Scientist: The target is a bacterial TetR/AcrR family transcriptional regulator: MARPREFDRDAALEKALRVFWAKGFAATSTDDLREAMGIGRQSLYSAFGDKRTLYLEALDTYQQRTNTGHVKRLSAPASPIRGIEDLLVGLVSEDDCERTLGCMGVGSVGEFGVTDPEINARRGAASAALGRRIFERVLDGQRSGEINPALDAEETASFIQMTMTGLQVAARGGANASDLKAMARFATQRLKP

The starting binder is: RRRFIFFNLEGDQVDIDTEDFIEHAREQLKKLQKKPATEDTQLQVELLILEVDYYLEFGNKDNKENIRKLEEIRRKLRERLAEIRRARQ

Modelled complex:
């Protein structure tokens, strides 16, 4: 009696994540996933459930990874304004192919809107978590004199997050890296006293 | 009161999404309890705490069961965070 063939679940999830990142949920077929993941249909079902369940796990993995990276860039400089600049500039990949993939989180908004409450709720919580850290950095900058104290800190954090979304949409639309970085720096300059 | 532009939950849909998040957060907590005490792990724990705080702040205040579960998850995450911070000193 032959044993079932084992596979690396984390590696398979990473492959699925890349497919969903490139194509979105609706355009990704089960065959696309099986081919990219290198596993059979039964293994896919057994390990991950259906396409929607796999997508949710991929989206969670992506958001957790990317938000960790965002906060790392935001927090690394001692200077709050420099941290915000690094957050925004760091969104811009120098690799043309990777840049046009855009943000899977932003893509999920375009694809699902308000029609899938679970996806929207997960995205909302992740966005709020990142937004809270940005807000804290804005407050630090206002206290240190680097950021204009007349600005509403919550609105400024929202402006930064909307700028992040705008940069990701523009990147997916084919904007070049130097223009995107210039816009990131322009946005950061608006925060100064 | 803190609000960010992207999506807020309302009504009975909030409770359904919160229950799904609780299952997710418990799974993530188990993984984070086993990861090494690195900067990346610390940031992942801190961000998950903030996600739990989102549901506590904007969720259904009358759903005492969900509130209790979220508070328990947050307590355990805070314990893990303290453990990581001590290990990284």

Colleague: Every structure and outcome here comes from a computer prediction, with nothing measured in a lab.

Scientist: The first step is D20F, in the binder's first helix, where Asp20 lies against the target's Glu118. What happens?

Colleague: It comes out far ahead in the prediction and becomes the incumbent. Phe20 rests against target Pro117 and Glu118. The likely benefit is that two negative charges no longer sit together, while a ring covers the proline.

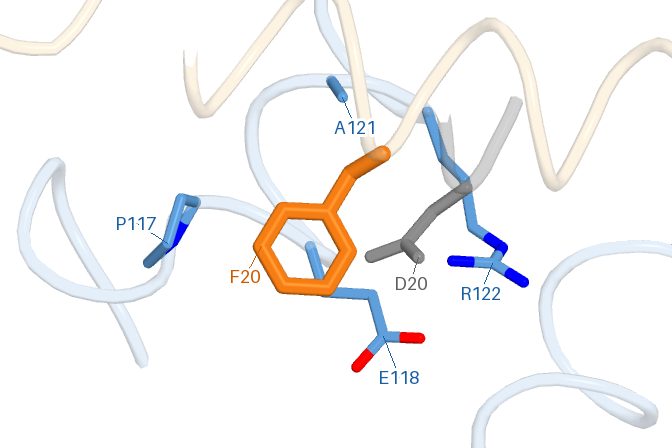
D20F is shown with the old side chain gray, the new one orange, and target Pro117, Glu118, Ala121 and Arg122 blue. These views use one predicted model apiece and draw its polar contacts as dashes; the text goes by what most predictions agree on, which may be fewer bonds.

Scientist: With Phe20 in place, what about F6N? Phe6, in the binder's opening loop, contacts target Gln161 and Met162.

Colleague: The prediction is about level, so the incumbent stays. Asn6 has no lasting contact with the target, which suggests that this version of the binder depends little on the ring there.

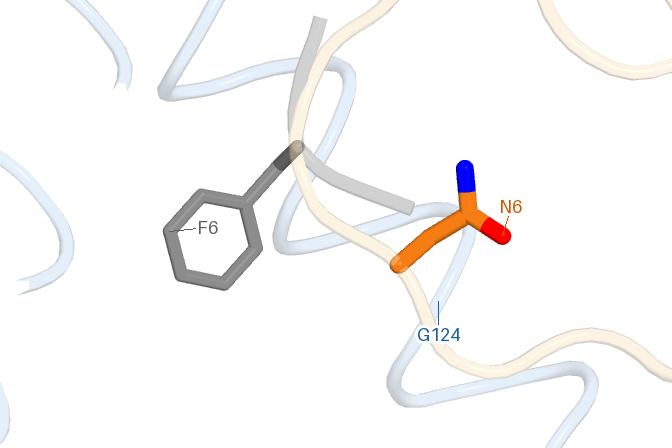
F6N appears near target Gly124, with the old binder overlaid on the new pose.

Scientist: In the binder's second helix, Leu43 leans on target Thr68 and Lys72. How does L43N do?

Colleague: It comes out behind. Asn43 only grazes target Thr68, Val71 and Lys72, and binder Glu39 loses its contact with that lysine. A shorter, polar side chain probably fills the space less well than leucine.

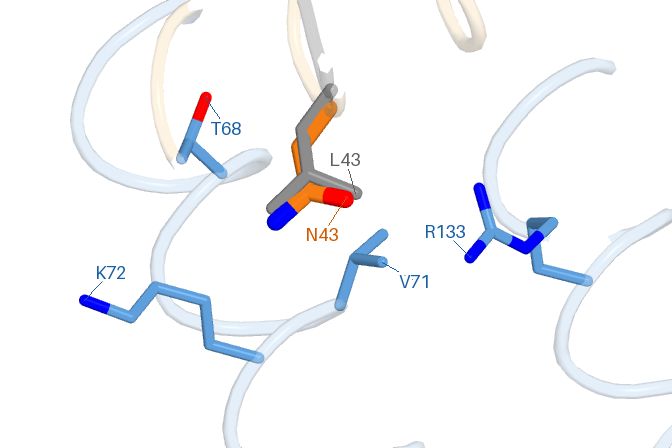
L43N is shown with target Thr68, Val71, Lys72 and Arg133.

Scientist: Back in the binder's loop, F7D replaces a ring lying over target Gly124. Does that matter?

Colleague: It makes little difference to the prediction, and Phe7 stays. Asp7 just brushes target Gly124 and Ala128. Binder Arg2 and Phe4 gain contacts with target Glu154, while binder Arg1 approaches the similarly charged target Arg132. The loop may compensate by rearranging.

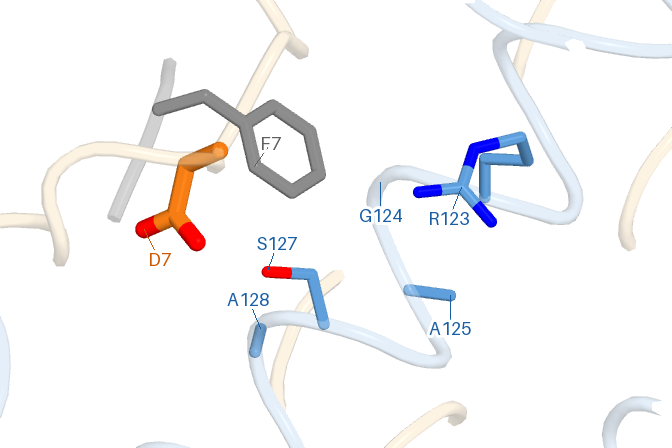
F7D is shown beside target Arg123, Gly124, Ala125, Ser127 and Ala128.

Scientist: What about L47P? Leu47, in the binder's second helix, nestles among target Asn67, Val71 and Ala129.

Colleague: That falls far behind the incumbent, and the binder cannot be placed reliably on the target. Proline lacks the backbone hydrogen that helical bonding needs, so it probably distorts the helix as well as removing leucine's hydrophobic contacts.

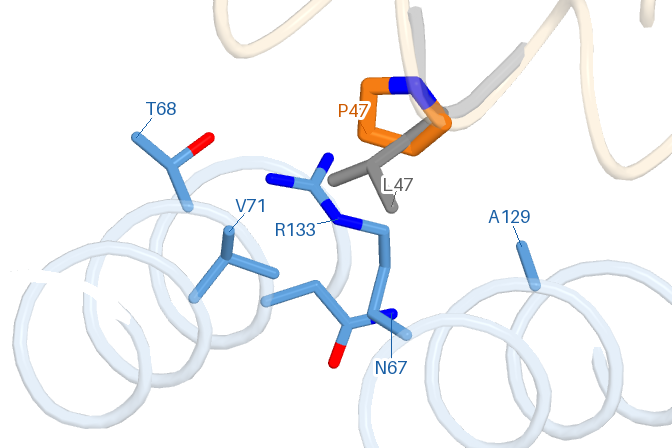
L47P is overlaid on the earlier design's pose, with target Asn67, Thr68, Val71, Ala129 and Arg133.

Scientist: L43K returns to the binder leucine beside target Thr68 and Lys72. How does lysine fare?

Colleague: It comes out far behind, with no dependable model of the complex. A positive charge would plausibly be repelled by target Lys72. Taken with the asparagine result, this suggests a preference for a nonpolar side chain here.

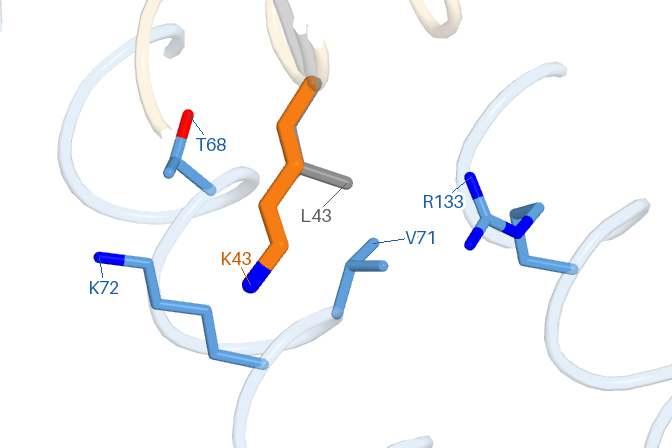
L43K is superimposed on the earlier design's pose, with target Thr68, Val71, Lys72 and Arg133.

Scientist: On the same binder helix, Glu46 forms a salt bridge with target Arg133. What does E46R do?

Colleague: The prediction puts it far behind and leaves the binder's position uncertain. Reversing the charge presumably turns an attraction into repulsion between two arginines.

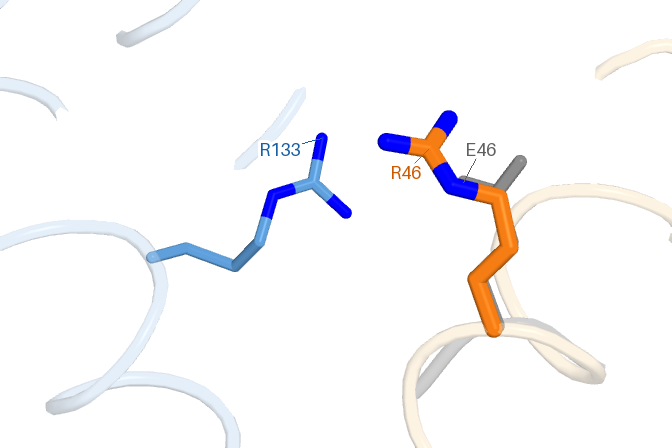
E46R is placed on the earlier design's pose beside target Arg133.

Scientist: The next step is H24F+E51Q. Binder His24, in the first helix, touches target Arg122, and binder Glu51, in the second, lies against target Ala125 and Ala126.

Colleague: The pair comes out behind. Phe24 touches target Asp60 as well as Arg122, Gln51 keeps both alanine contacts, and binder Phe7 reaches target Ala125. Those contacts don't explain the setback, and neither substitution can be blamed alone.

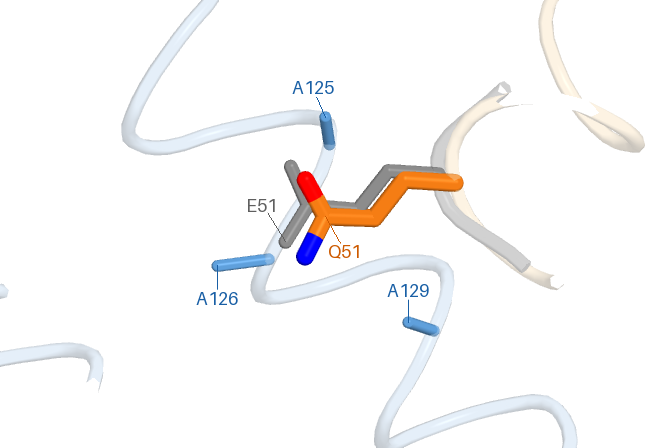
E51Q is shown with target Ala125, Ala126 and Ala129.

Scientist: And Y55F? Tyr55, in the binder's second helix, sits against target Ala125.

Colleague: It comes out ahead, so Phe55 joins Phe20 in the incumbent. The new ring only skims target Ala121 and Ala125, but binder Phe4 gains contacts with target Ser127 and Gln161, and binder Phe7 with target Ala121. Dropping the hydroxyl may suit this alanine-rich surface and let the loop settle closer.

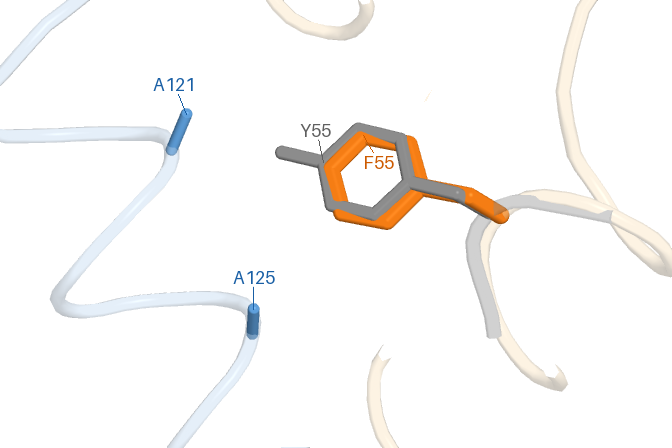
Y55F is shown next to target Ala121 and Ala125.

Scientist: R2Y+F4S changes the binder's loop. Arg2 has salt bridges to target Glu154 and Glu155, plus a backbone hydrogen bond to the former. Phe4 contacts target Ser127, Ala128 and Gln161. What is the result?

Colleague: This pair moves ahead in the prediction, and both substitutions are carried forward. Tyr2 lies across target Gly131, Arg132 and Phe135 and hydrogen-bonds to Gln161, while Ser4 still touches target Ala128. The small serine may make room for the tyrosine, though their contributions can't be separated.

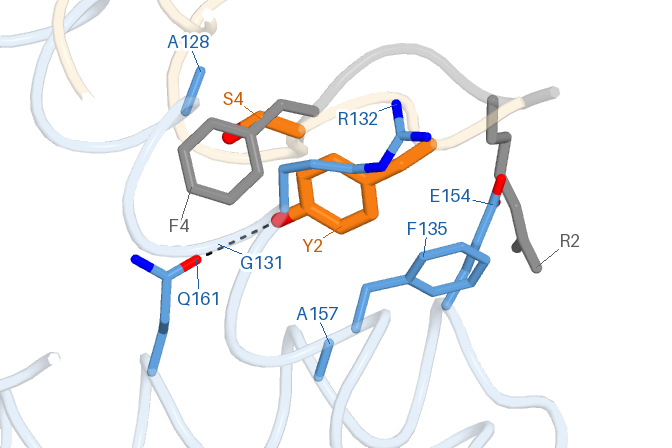
R2Y+F4S is shown with the old binder overlaid on the new pose, near target Ala128, Gly131, Arg132, Phe135, Glu154 and Gln161.

Scientist: From that incumbent, what about Y2T+E51I? It replaces the binder tyrosine on the target's Phe135 patch and the glutamate facing target Ala125 and Ala126.

Colleague: It lands far behind, without a trustworthy arrangement of the two proteins. Threonine may be too short to cover the patch, and branched isoleucine may fit poorly against the alanines. Either or both could be responsible.

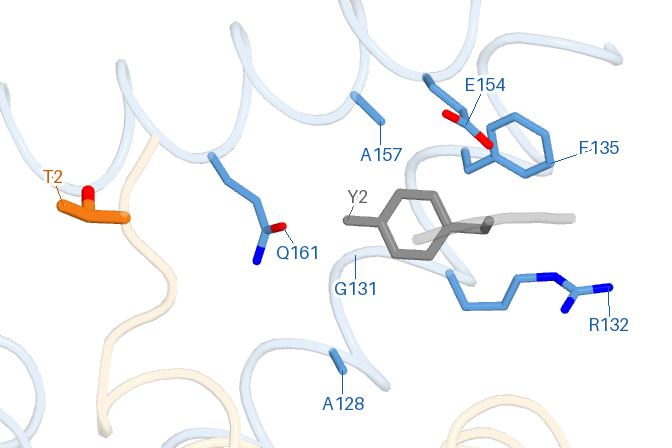
Y2T is overlaid on the earlier design's pose, near target Gly131, Arg132, Phe135 and Gln161.

Scientist: Y2S+F6H changes that same tyrosine along with binder Phe6, which touches target Gln161 and Met162 and has a backbone hydrogen bond to Arg123. How does it compare?

Colleague: It comes out far behind. Neither Ser2 nor His6 holds a steady contact. Binder Ser4, Ile5 and Phe7 lose target Ala128, Ser158 and Asn120 respectively, although binder Phe55 gains target Ala125. The two substitutions together seem to loosen much of the loop.

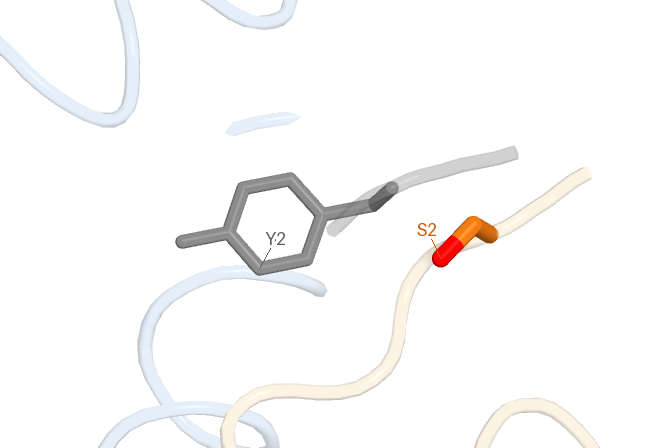
Y2S is shown with the old binder overlaid on the new pose and no target residue near enough to draw.

Scientist: What about E51L alone, at the binder glutamate against target Ala125 and Ala126?

Colleague: The prediction puts it far behind, and no convincing complex emerges. Leucine might seem a natural partner for alanines, but glutamate's shape or charge apparently matters. The contacts don't reveal why.

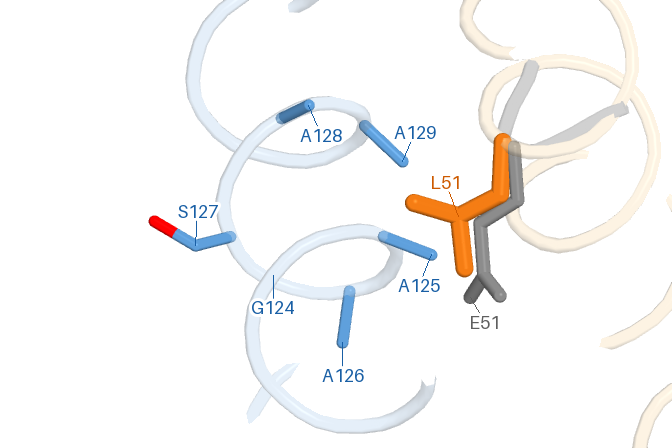
E51L is superimposed on the earlier design's pose, with target Gly124 through Ala129.

Scientist: D17N+F20H alters the binder's first helix. Asp17 lightly touches target Pro117, Asn120 and Ala121, while Phe20 covers target Pro117 and Glu118.

Colleague: That comes out about even, and the incumbent stands. Asn17 hydrogen-bonds to target Asn120 and rests on Ala121, while His20 keeps phenylalanine's partners. This fits the idea that position 20 benefits from a ring without negative charge, which need not be phenylalanine.

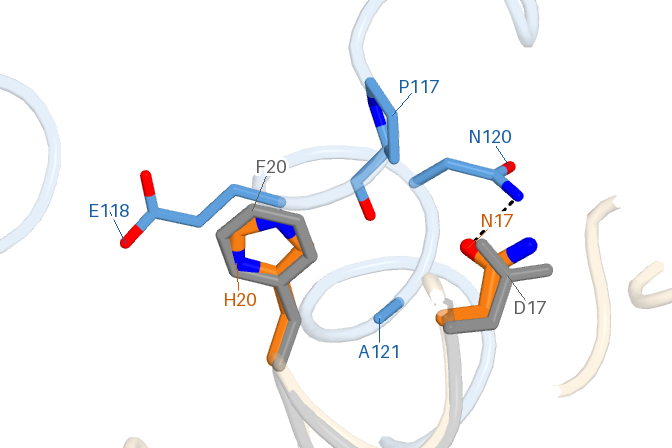
D17N+F20H is shown with target Pro117, Glu118, Asn120 and Ala121.

Scientist: Glu39, in the binder's second helix, touches target Lys72. What comes of E39D?

Colleague: The prediction hardly moves, so Glu39 stays. The shorter Asp39 has no stable target contact, while binder Tyr2 gains target Glu154 and binder His24 gains target Asp60. The contact at position 39 looks dispensable.

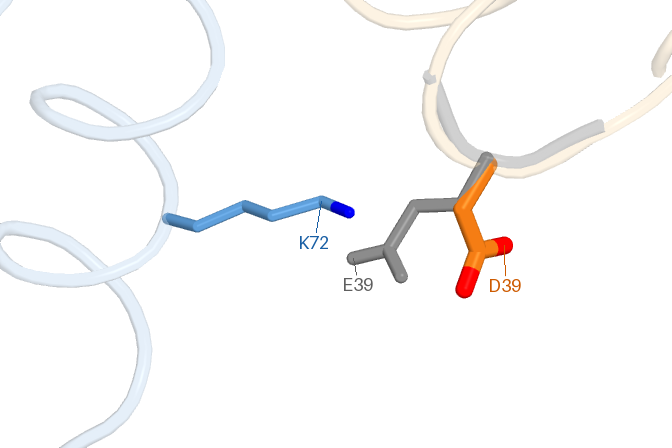
E39D is shown beside target Lys72.

Scientist: How about Y2N+F7A in the binder's loop? Tyr2 meets target Gly131, Arg132, Phe135 and Gln161, and Phe7 now spans target Asn120, Ala121, Gly124 and Ala125.

Colleague: The pair falls behind. Asn2 keeps target Phe135 and makes a backbone hydrogen bond to Glu154, while Ala7 touches only target Gly124. Losing two rings probably leaves too little surface covered, though the cost can't be assigned to either one.

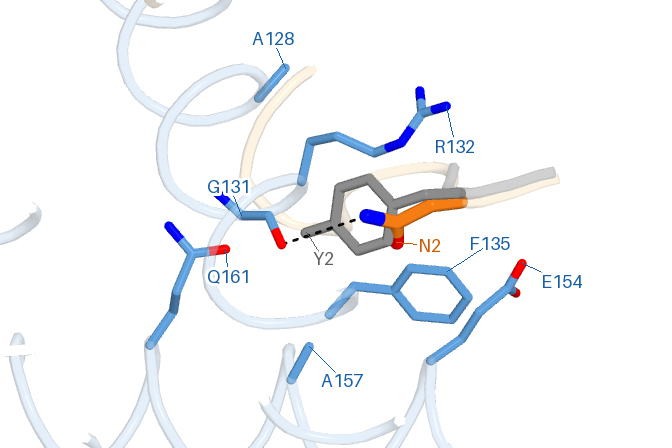
Y2N is shown near target Gly131, Arg132, Phe135, Glu154 and Gln161.

Scientist: Gln44, in the binder's second helix, makes only glancing contact with target Gln64 and Thr68. And Q44N?

Colleague: It comes out roughly level and isn't kept. Asn44 settles against target Gln64 and binder Tyr2 gains target Glu154, but binder Asp40 loses target Thr68. These small shifts may offset one another.

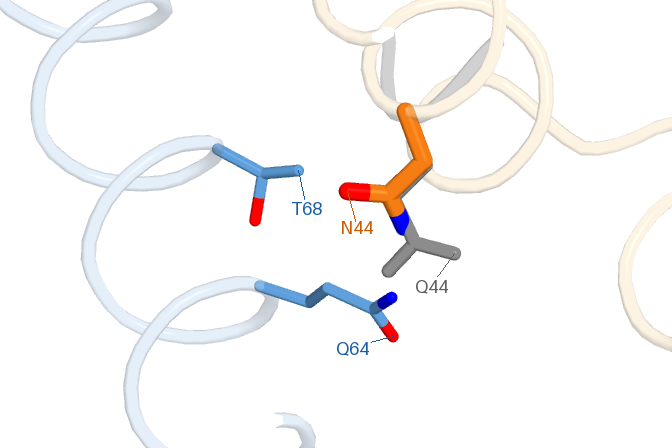
Q44N is shown with target Gln64 and Thr68.

Scientist: What does H24Y do to the binder, where His24 rests against target Arg122?

Colleague: It about ties with the incumbent, so His24 remains. Tyr24 contacts target Asp60 and Arg122 and hydrogen-bonds to Gln64, while binder Glu23 comes near the similarly charged target Glu118. That repulsion may cancel any benefit from the added contacts.

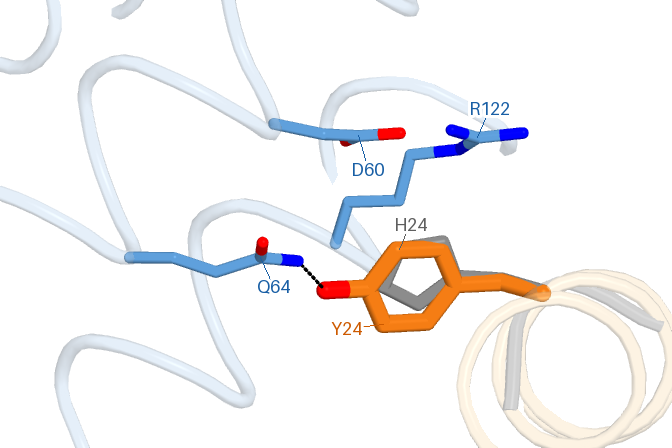
H24Y is shown with target Asp60, Gln64 and Arg122.

Scientist: Which design is best overall?

Colleague: The one carrying R2Y+F4S+D20F+Y55F, which comes out far ahead of the start and has a confidently predicted interface: RYRSIFFNLEGDQVDIDTEFFIEHAREQLKKLQKKPATEDTQLQVELLILEVDYFLEFGNKDNKENIRKLEEIRRKLRERLAEIRRARQ

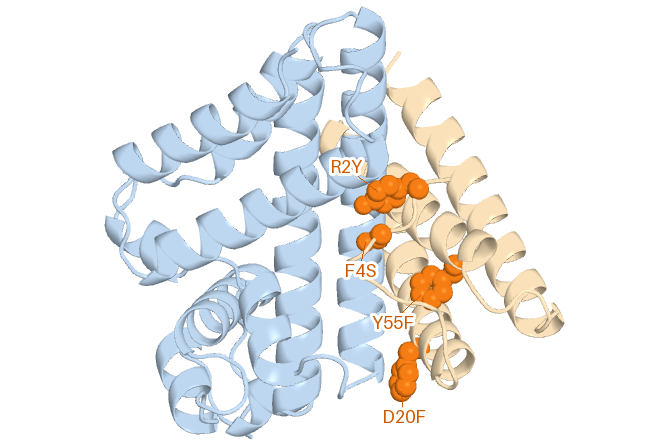
The whole final complex shows the target in pale blue, the binder in pale orange, and side chains that differ from the start as orange spheres.

Scientist: So what does this target want from a binder?

Colleague: The predictions favor a second helix with hydrophobic Leu43 against target Thr68 and Lys72, Leu47 among target Asn67, Val71 and Ala129, and acidic Glu46 paired with target Arg133. They also favor keeping binder Glu51 over the target's alanines, and phenylalanine over tyrosine at binder position 55.

In the first helix, they favor an uncharged ring at position 20, beside target Pro117 and Glu118. In the loop, they favor aromatic Tyr2 together with small Ser4, reaching the patch around target Phe135 and Gln161. Every replacement of that tyrosine falls behind, though always alongside another substitution. Binder positions 17, 24, 39 and 44 each tolerate a modest change, while 6 and 7 are shown to be forgiving only before Tyr2, Ser4 and Phe55 are present.

The predictions argue against aspartate beside target Glu118, positive charges facing target Lys72 or Arg133, and, in the binder, asparagine at 43, proline at 47 or leucine at 51.